Mutations in a nanobody designed against a Clostridium phage gp6-like head-tail connector protein

Target, the phage gp6-like head-tail connector protein from Clostridium: MDLEQVKKFLRVDFSEDDTYITLLIDVAKEYIVDAVGKYDETSARYKLLLFNIVSTLYENRQYTIDRSNEKVAYTLKSIILQLQL

Starting nanobody, numbered sequentially along its chain: QVQLQESGGGLVQAGGSLRLSCAASGSSSSFYSMGWYRQAPGKEREFVAAILRSGGTFYADSVKGRFTISRDNAKNTVYLQMNSLKPEDTAVYYCAVLESSYSFRFYWGQGTQVTVSS

Structure prediction before any mutation:
């Protein structure tokens, strides 16, 4: 997953957050490997999972992000469980 | 449930050093990421540095080469060694941790003031 693809998904067109977004990509991959056992860069489902994790984490850097973002977390858990089968 | 305790902030002259610490306590024993953000008056909170459970480190361009992040996983503590401080580094510094769980929860400290006088 390259930085420019993730930036397009996030609708970020500036470079000031590039290092932070790169961190979030690596965090998302670690999380996916922990949860599923691998990360497959060619899989649309893995890409969608990574995009959603990075988007959630990127929004959370804003102090206004609600700690009870439970609907997003539940959706991510559901995708993860499906990938583990 | 996760409580963060920051320390090490203060007033320092330009060119000086400070070491920030943030100890995490609560029900969780591990974190994917531990790091530091900062917010100057009238500005948005910005990323400073982070360290992954695997040991990988990330730094904002503005602090690279001057700041060093480290973590002690046994103590769930993250450190930020800040050297060659500049007045531009003046801000409230917030510890942030990403809990290793399906919830993707960030936890934030209350912040510690760092003031660098010219």
């Amino acid at each position: 997953m390259d930085l420019e693809q993730v930036k397009k998904f996030l609708r970020v067109d500036f470079s000031e957050d590039d290092t932070y977004i790169t961190l979030l990509i690596d965090v998302a991959k670690e999380y996916i490997v922990d949860a599923v056992g691998k990360y497959d860069e060619t899989s649309a489902r893995y890409k969608l999972l990574l995009f959603n994790i990075v988007s959630t984490l990127y929004e959370n850097r804003q102090y206004t992000i609600d700690r009870s973002n439970e609907k997003v977390a539940y959706t991510l858990k559901s995708i993860i469980l499906q990938l583990q089968l | 449930q996760v409580q963060l305790q920051e320390s090490g902030g203060g007033l320092v002259q330009a060119g000086g050093s400070l070491r920030l610490s943030c100890a995490a306590s609560g029900s969780s024993s591990s974190f994917y990421s531990m790091g530091w953000y900062r917010q100057a008056p009238g500005k948005e909170r910005e990323f400073v540095a982070a360290i992954l459970r695997s040991g990988g480190t990330f730094y904002a361009d503005s602090v690279k080469g001057r700041f060093t992040i480290s973590r002690d996983n046994a103590k769930n503590t993250v450190y930020l060694q800040m050297n060659s401080l500049k007045p531009e580094d003046t801000a409230v510094y917030y510890c942030a941790v990403l809990e290793s769980s399906y919830s993707f929860r960030f936890y934030w400290g209350q912040g510690t003031q760092v003031t660098v006088s010219s």

Nothing was measured in the laboratory; every structure and outcome described here was computed.

In round 1, due to the binder mutations Ser54 to Val and Ser101 to Gln, the predicted interaction was undermined relative to the starting design. Ser54 in CDR2 had hydrogen-bonded to target Glu30, which a valine side chain cannot do, while Ser101 in CDR3 had only grazed target Tyr31. No reliable complex was obtained, and the starting design remained the current lead.

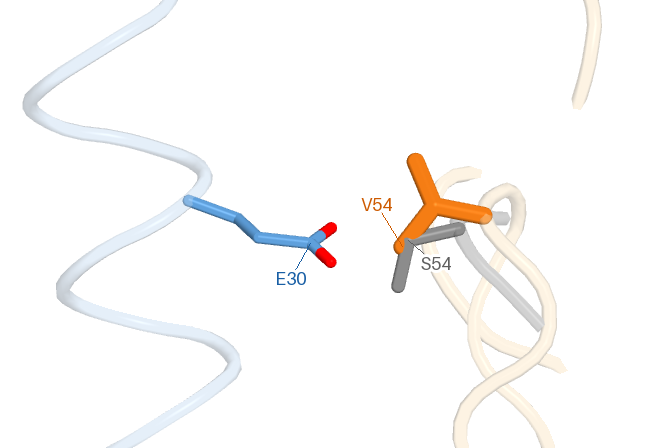
Ser54 to Val near target Glu30, overlaid on the earlier pose, with the old side chain gray, the new one orange and the target blue. These views use one predicted model apiece and draw its polar contacts as dashes; the text follows the consensus of the predictions, so the two can differ.

In round 2, the predicted affinity of the Ser100 to Arg variant came out ahead of the current lead. The CDR3 serine had made no lasting contact, whereas the long, positively charged arginine formed a salt bridge with target Asp34. Binder Arg53 switched from Asp34 to target Glu30, so each acid had a basic partner, although binder Ser54 lost its hydrogen bond. Arg100 was carried forward.

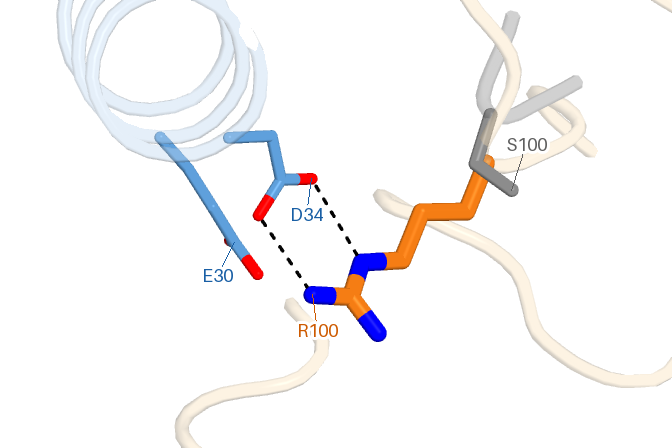
Ser100 to Arg, with target Glu30 and Asp34.

In round 3, the variant combining Phe58 to Asn, Arg100 to Asp and Phe104 to Tyr was predicted to bind far less strongly than the current lead. Aspartate put a negative charge where arginine had paired with target Asp34. The other mutations added polarity where binder Phe58 had rested on target Thr19, Thr22 and Leu23, and binder Phe104 in a largely hydrophobic patch including target Tyr31, Ile53 and Leu76. Any could have contributed; the variant had no dependable pose and was dropped.

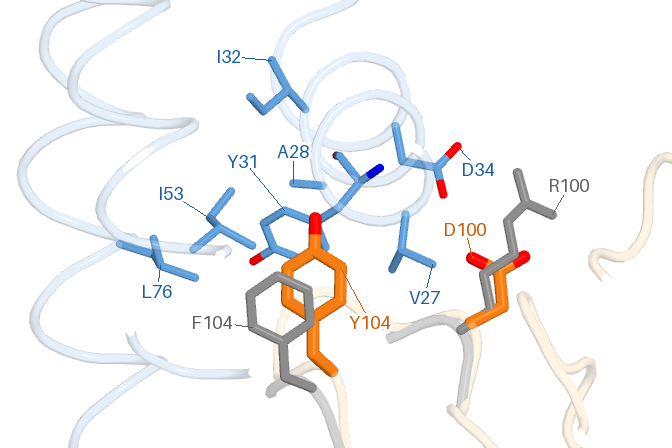
Phe104 to Tyr and Arg100 to Asp, overlaid on the earlier pose, with target residues including Tyr31, Asp34, Ile53 and Leu76.

In round 4, due to Arg53 to Lys and Ser101 to Leu, the modelled interaction was severely undermined. Lysine kept the charge with which Arg53 in CDR2 had engaged target Glu30, while leucine added hydrophobic bulk beside target Tyr31. With no trustworthy complex to inspect, the cause was unclear, and neither mutation was kept.

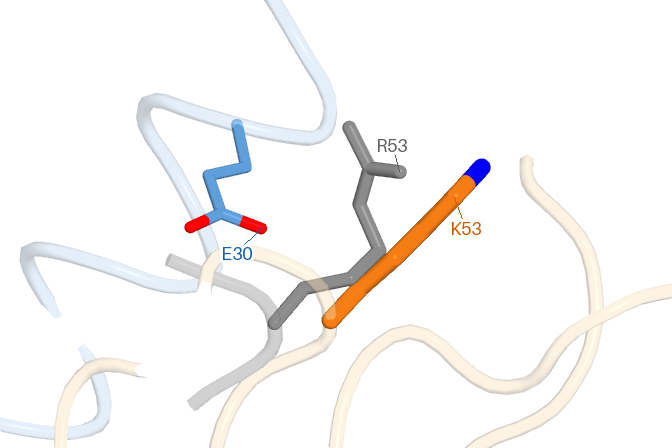
Arg53 to Lys, with target Glu30.

In round 5, the computed affinity of the variant carrying Leu98 to Phe and Phe106 to Trp, both in CDR3, came out ahead of the current lead. Leu98 had scarcely reached target Val27, but phenylalanine lay against Val27, Tyr31 and Leu57. Trp106 kept its predecessor's contact with target Leu57, added Leu24 and Asn60, and hydrogen-bonded to Tyr20 and the Leu57 backbone. The larger rings probably filled this helical surface better, though their contributions were not separated. Binder Arg53 returned to target Asp34, and binder Ser54 to target Glu30. Both mutations were retained.

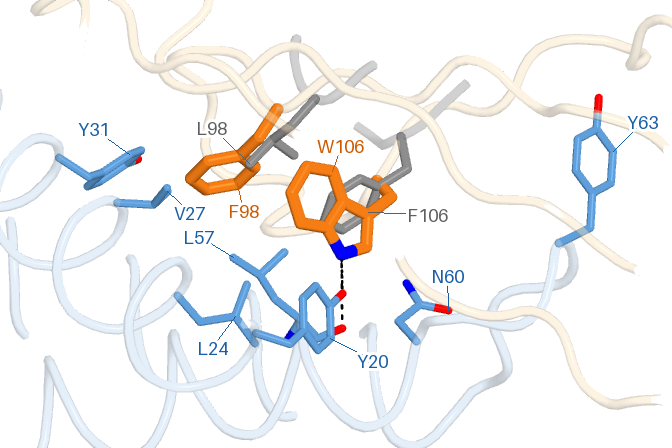
Phe106 to Trp and Leu98 to Phe, with target residues including Tyr20, Leu24, Val27, Tyr31 and Leu57.

In round 6, the variant with Leu52 to Ser, Phe98 to Ile and Glu99 to Gly was predicted to bind much less strongly than the current lead. In CDR2, Ser52 traded packing on target Leu23 for a hydrogen bond to Asp26. Ile98 still met target Val27 and Leu57 but not Tyr31, and Gly99 gave up a faint contact with that tyrosine. Reduced packing and a more flexible CDR3 were both plausible causes. The variant was discarded.

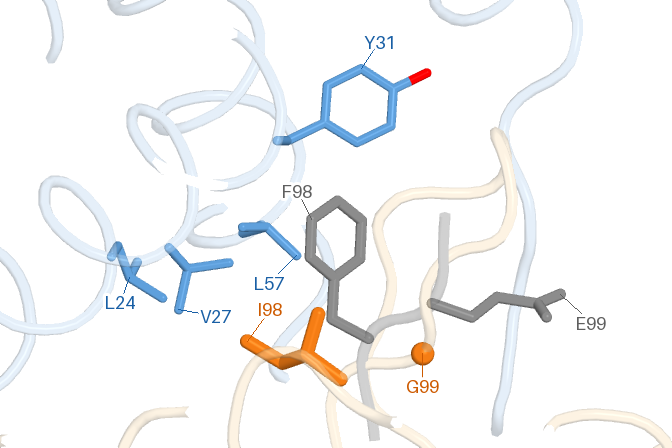
Phe98 to Ile and Glu99 to Gly, with target Leu24, Val27, Tyr31 and Leu57.

In round 7, due to Phe104 to Tyr alone, the predicted interaction was weakened. The CDR3 ring still sat against target Tyr31, Ile53, Ala73 and Leu76, but no longer against Ile80. The added hydroxyl gained no hydrogen bond, suggesting that this hydrophobic site could not repay its burial. Phe104 stayed.

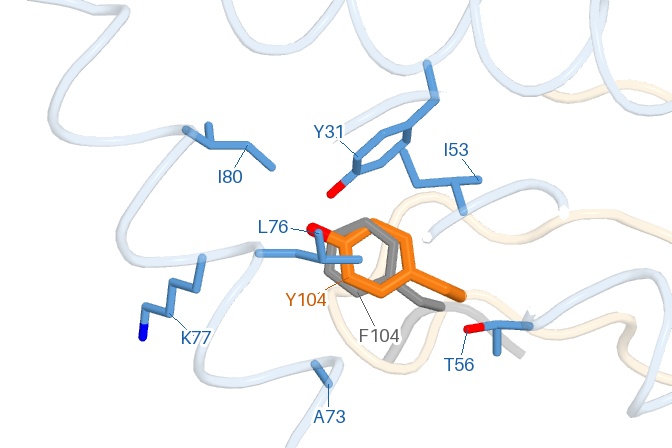
Phe104 to Tyr, with target residues including Tyr31, Ile53, Leu76 and Ile80.

In round 8, the predicted affinity of the variant with Tyr32 to His and Phe98 to Gly came out far behind the current lead. Tyr32 in CDR1 had lain against target Glu30, Tyr31 and Asp34, hydrogen-bonding to the last. Glycine removed the whole side chain that had covered target Val27, Tyr31 and Leu57, probably leaving a gap, although the histidine may also have mattered. The variant could not be placed with confidence and was dropped.

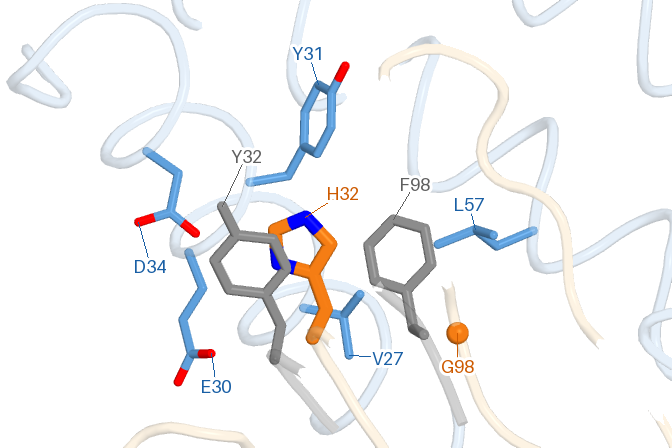
Tyr32 to His and Phe98 to Gly, with target Val27, Glu30, Tyr31, Asp34 and Leu57.

In round 9, the Tyr102 to Arg variant seemed, by prediction, to bind less strongly than the current lead. The CDR3 tyrosine had rested on target Lys77 and Ile80; arginine left both and only brushed Tyr31, perhaps repelled by the lysine. Binder Phe98 and Ser101 also lost their contacts with target Tyr31. Tyr102 was kept.

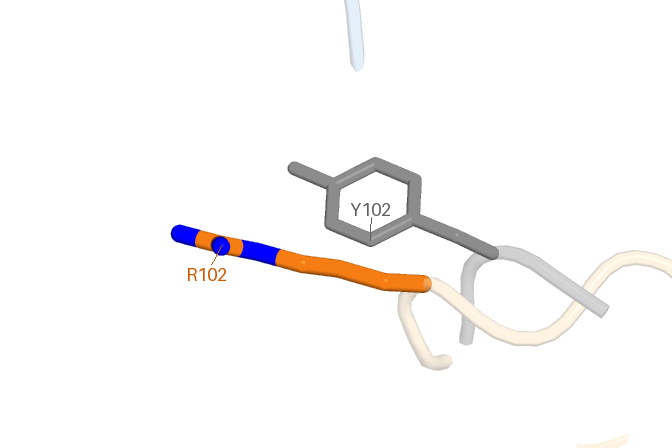
Tyr102 to Arg, with the earlier binder overlaid on the new pose and no target residue near enough to draw.

In round 10, due to the reversion of Arg100 to Ser, the computed interaction was greatly undermined. The salt bridge with target Asp34 disappeared, as did the contacts of binder Phe98 and Ser101 with target Tyr31 and of binder Tyr102 with target Ile80. This suggested that the arginine also helped position the surrounding loop, and it was retained.

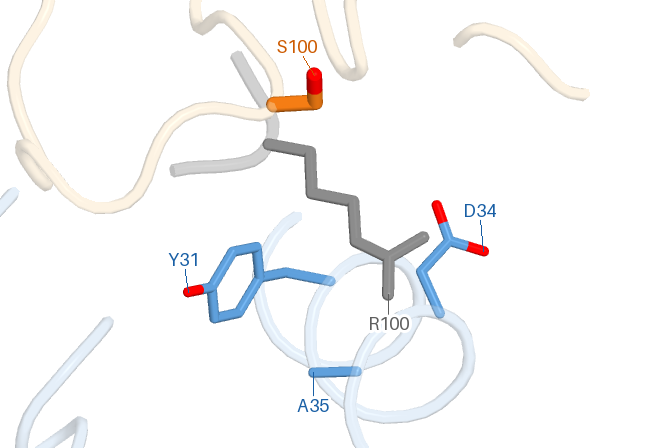
Arg100 to Ser, with target Tyr31, Asp34 and Ala35.

In round 11, the modelled affinity of the Phe58 to Asn variant came out behind the current lead. The CDR2 ring had spanned target Thr19, Thr22, Leu23 and Asp26, whereas the small, polar asparagine reached only Leu23. Binder Leu52 shifted from target Leu23 to Asp26 and Val27, apparently without making up for the lost coverage. The mutation was not kept.

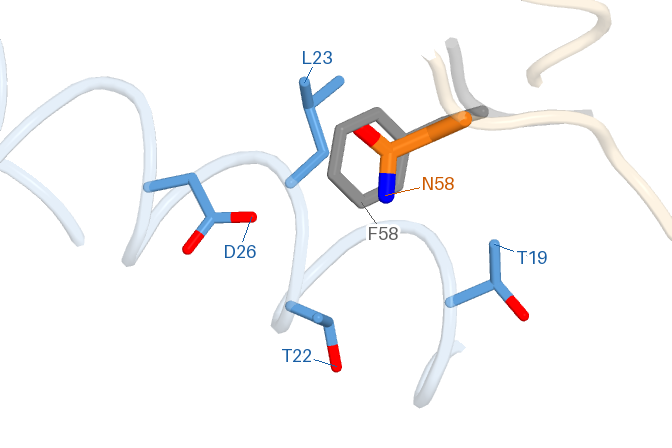
Phe58 to Asn, with target Thr19, Thr22, Leu23 and Asp26.

In round 12, the variant with Arg53 to His, Tyr59 to Arg and Trp106 to Ile was expected to bind less strongly than the current lead. His53 lost the salt bridge to target Asp34, while position 59 in CDR2 stayed at the fringe of target Thr19. Ile106 replaced the tryptophan's packing and hydrogen bonds with a main-chain bond to target Arg67. Losing the indole was a likely cause, though it was not isolated, and the variant was set aside.

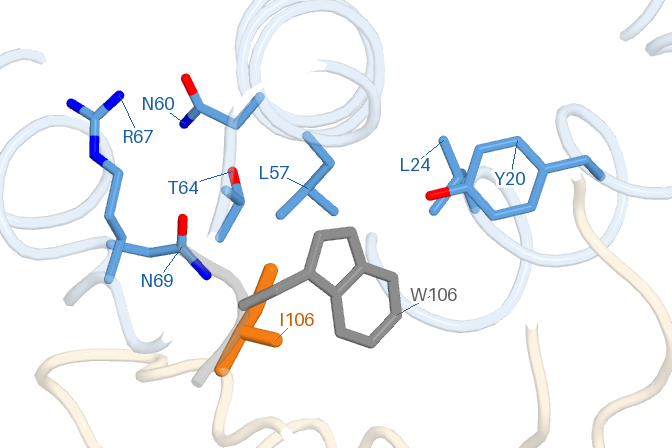
Trp106 to Ile, with target residues including Tyr20, Leu24, Leu57, Asn60 and Arg67.

In round 13, due to Tyr102 to Gly and Phe104 to Trp, the predicted interaction was sharply undermined. Glycine removed the ring that had met target Lys77 and Ile80, and tryptophan may have been too large for the site around target Ile53 and Leu76. No credible pose emerged to distinguish these explanations, and the current lead stood.

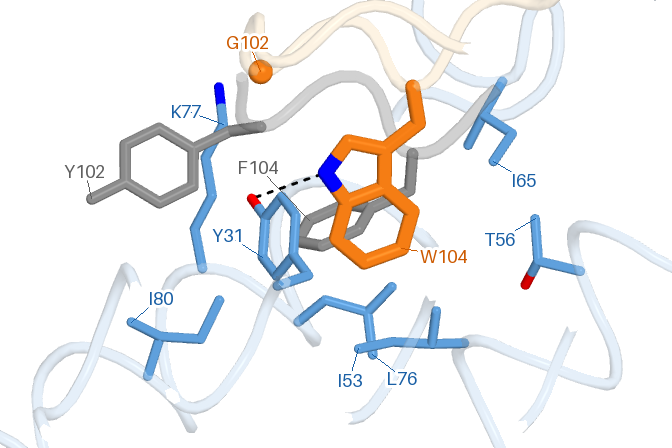
Phe104 to Trp and Tyr102 to Gly, with target residues including Ile53, Leu76, Lys77 and Ile80.

In round 14, the predicted affinity of the variant with Arg53 to Lys and Ser101 to Thr came out about even with the current lead. Lys53 gave up the salt bridge to target Asp34, apparently at little cost, and Thr101 preserved the backbone hydrogen bond to target Tyr31. This hinted that Leu101 had been the difficulty in round 4, although the surrounding sequence had since changed. Neither mutation was adopted.

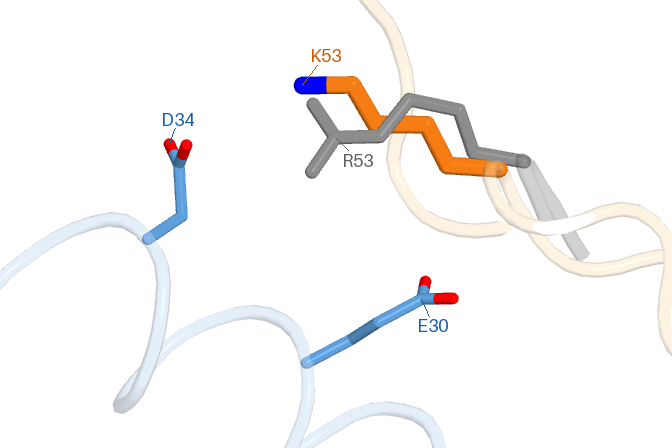
Arg53 to Lys, with target Glu30 and Asp34.

In round 15, the variant with Tyr32 to Phe, Phe58 to Tyr and Tyr59 to Phe seemed, by prediction, to bind more strongly than the current lead. Phe32 kept its packing but lost the hydrogen bond to target Asp34, and Phe59 remained peripheral. Tyr58 still covered target Thr22, Leu23 and Asp26 and added a hydrogen bond to Asp26, a plausible but unproven source of the gain. All three were carried forward.

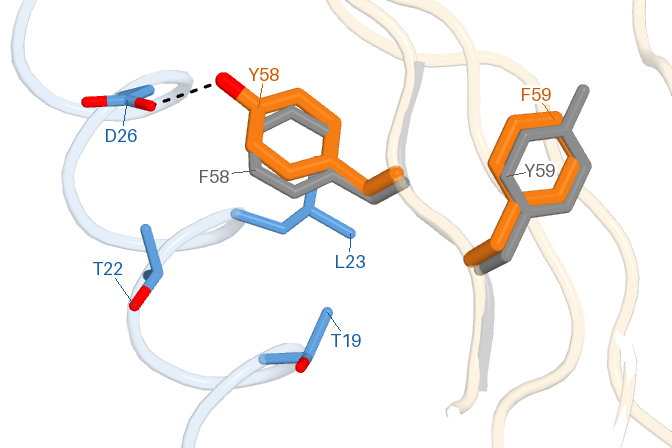
Phe58 to Tyr and Tyr59 to Phe, with target Thr19, Thr22, Leu23 and Asp26.

In round 16, due to Phe32 to Val and Ala50 to Asn, the modelled interaction was reinforced. The smaller Val32 kept target Glu30 and Tyr31 but released Asp34, and Asn50 in CDR2 met target Leu23 as alanine had. Binder Ser33 gained packing on target Val27, and binder Ser54 a backbone hydrogen bond to target Glu30. However, binder Arg100 lost its salt bridge and binder Leu52 left target Leu23, so the contacts did not clearly explain the gain. Both mutations were retained.

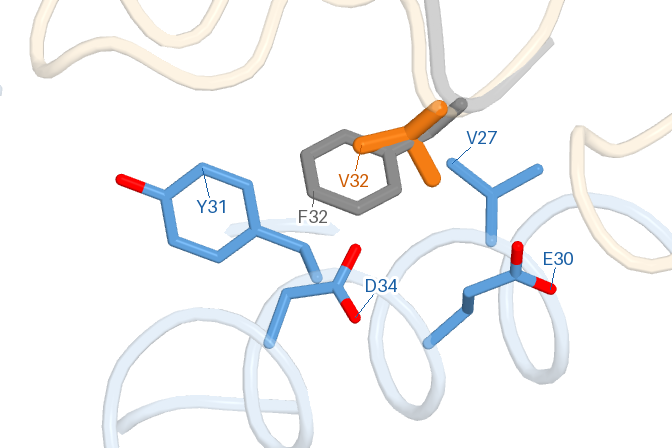
Phe32 to Val, with target Val27, Glu30, Tyr31 and Asp34.

In round 17, the computed affinity of the Tyr107 to Glu variant came out roughly even with the current lead. The CDR3 tyrosine had only skimmed target Asp66, and glutamate made no persistent contact, so this position probably contributed little. Tyr107 was kept.

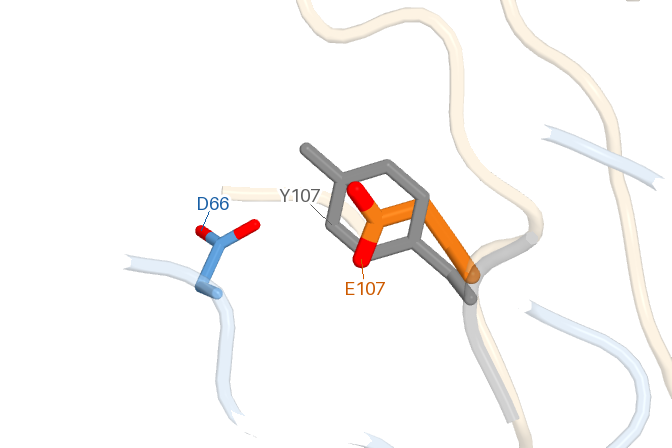
Tyr107 to Glu, with target Asp66.

The best design overall came from round 16 and was predicted to bind far more strongly than the start, with a confidently modelled interface. It carried Val32, Asn50, Tyr58, Phe59, Phe98, Arg100 and Trp106.

Final nanobody: QVQLQESGGGLVQAGGSLRLSCAASGSSSSFVSMGWYRQAPGKEREFVANILRSGGTYFADSVKGRFTISRDNAKNTVYLQMNSLKPEDTAVYYCAVFERSYSFRWYWGQGTQVTVSS

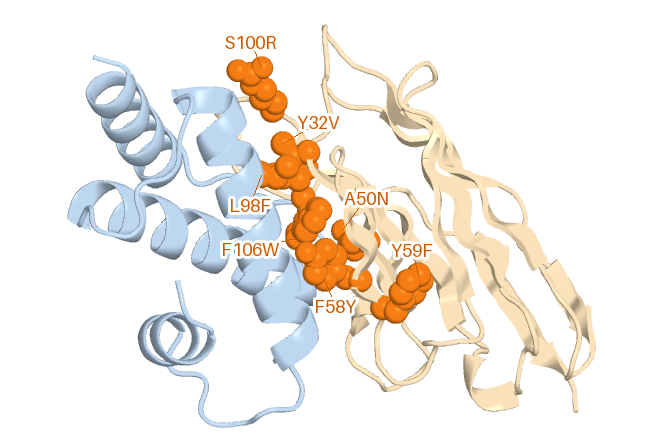
The final complex, with the target pale blue, the binder pale orange and side chains differing from the start as orange spheres.

Overall, the predictions favored aromatic CDR3 side chains on the target's hydrophobic helical surface: Phe98 against target Val27, Tyr31 and Leu57; Tyr102 against target Lys77 and Ile80; Phe104 among target Tyr31, Ile53, Ala73, Leu76 and Ile80; and Trp106 against target Leu24, Leu57 and Asn60, with a hydrogen bond to Tyr20. Binder framework residues Tyr37 and Phe47, never varied, also met target Tyr20. Along the target's acidic edge, the predictions favored Tyr58 covering Leu23 and bonding to Asp26, Ser54 bonding to Glu30, and Arg100 beside Asp34, even though its salt bridge did not persist. Binder position 32 accommodated a small hydrophobic residue, and position 107 tolerated a charge. The predictions argued against a hydroxyl on the ring at binder position 104, arginine at 102, asparagine at 58 and serine at 100, and, from combined mutations only, against smaller residues at 98 or 106 and bulky ones at 101.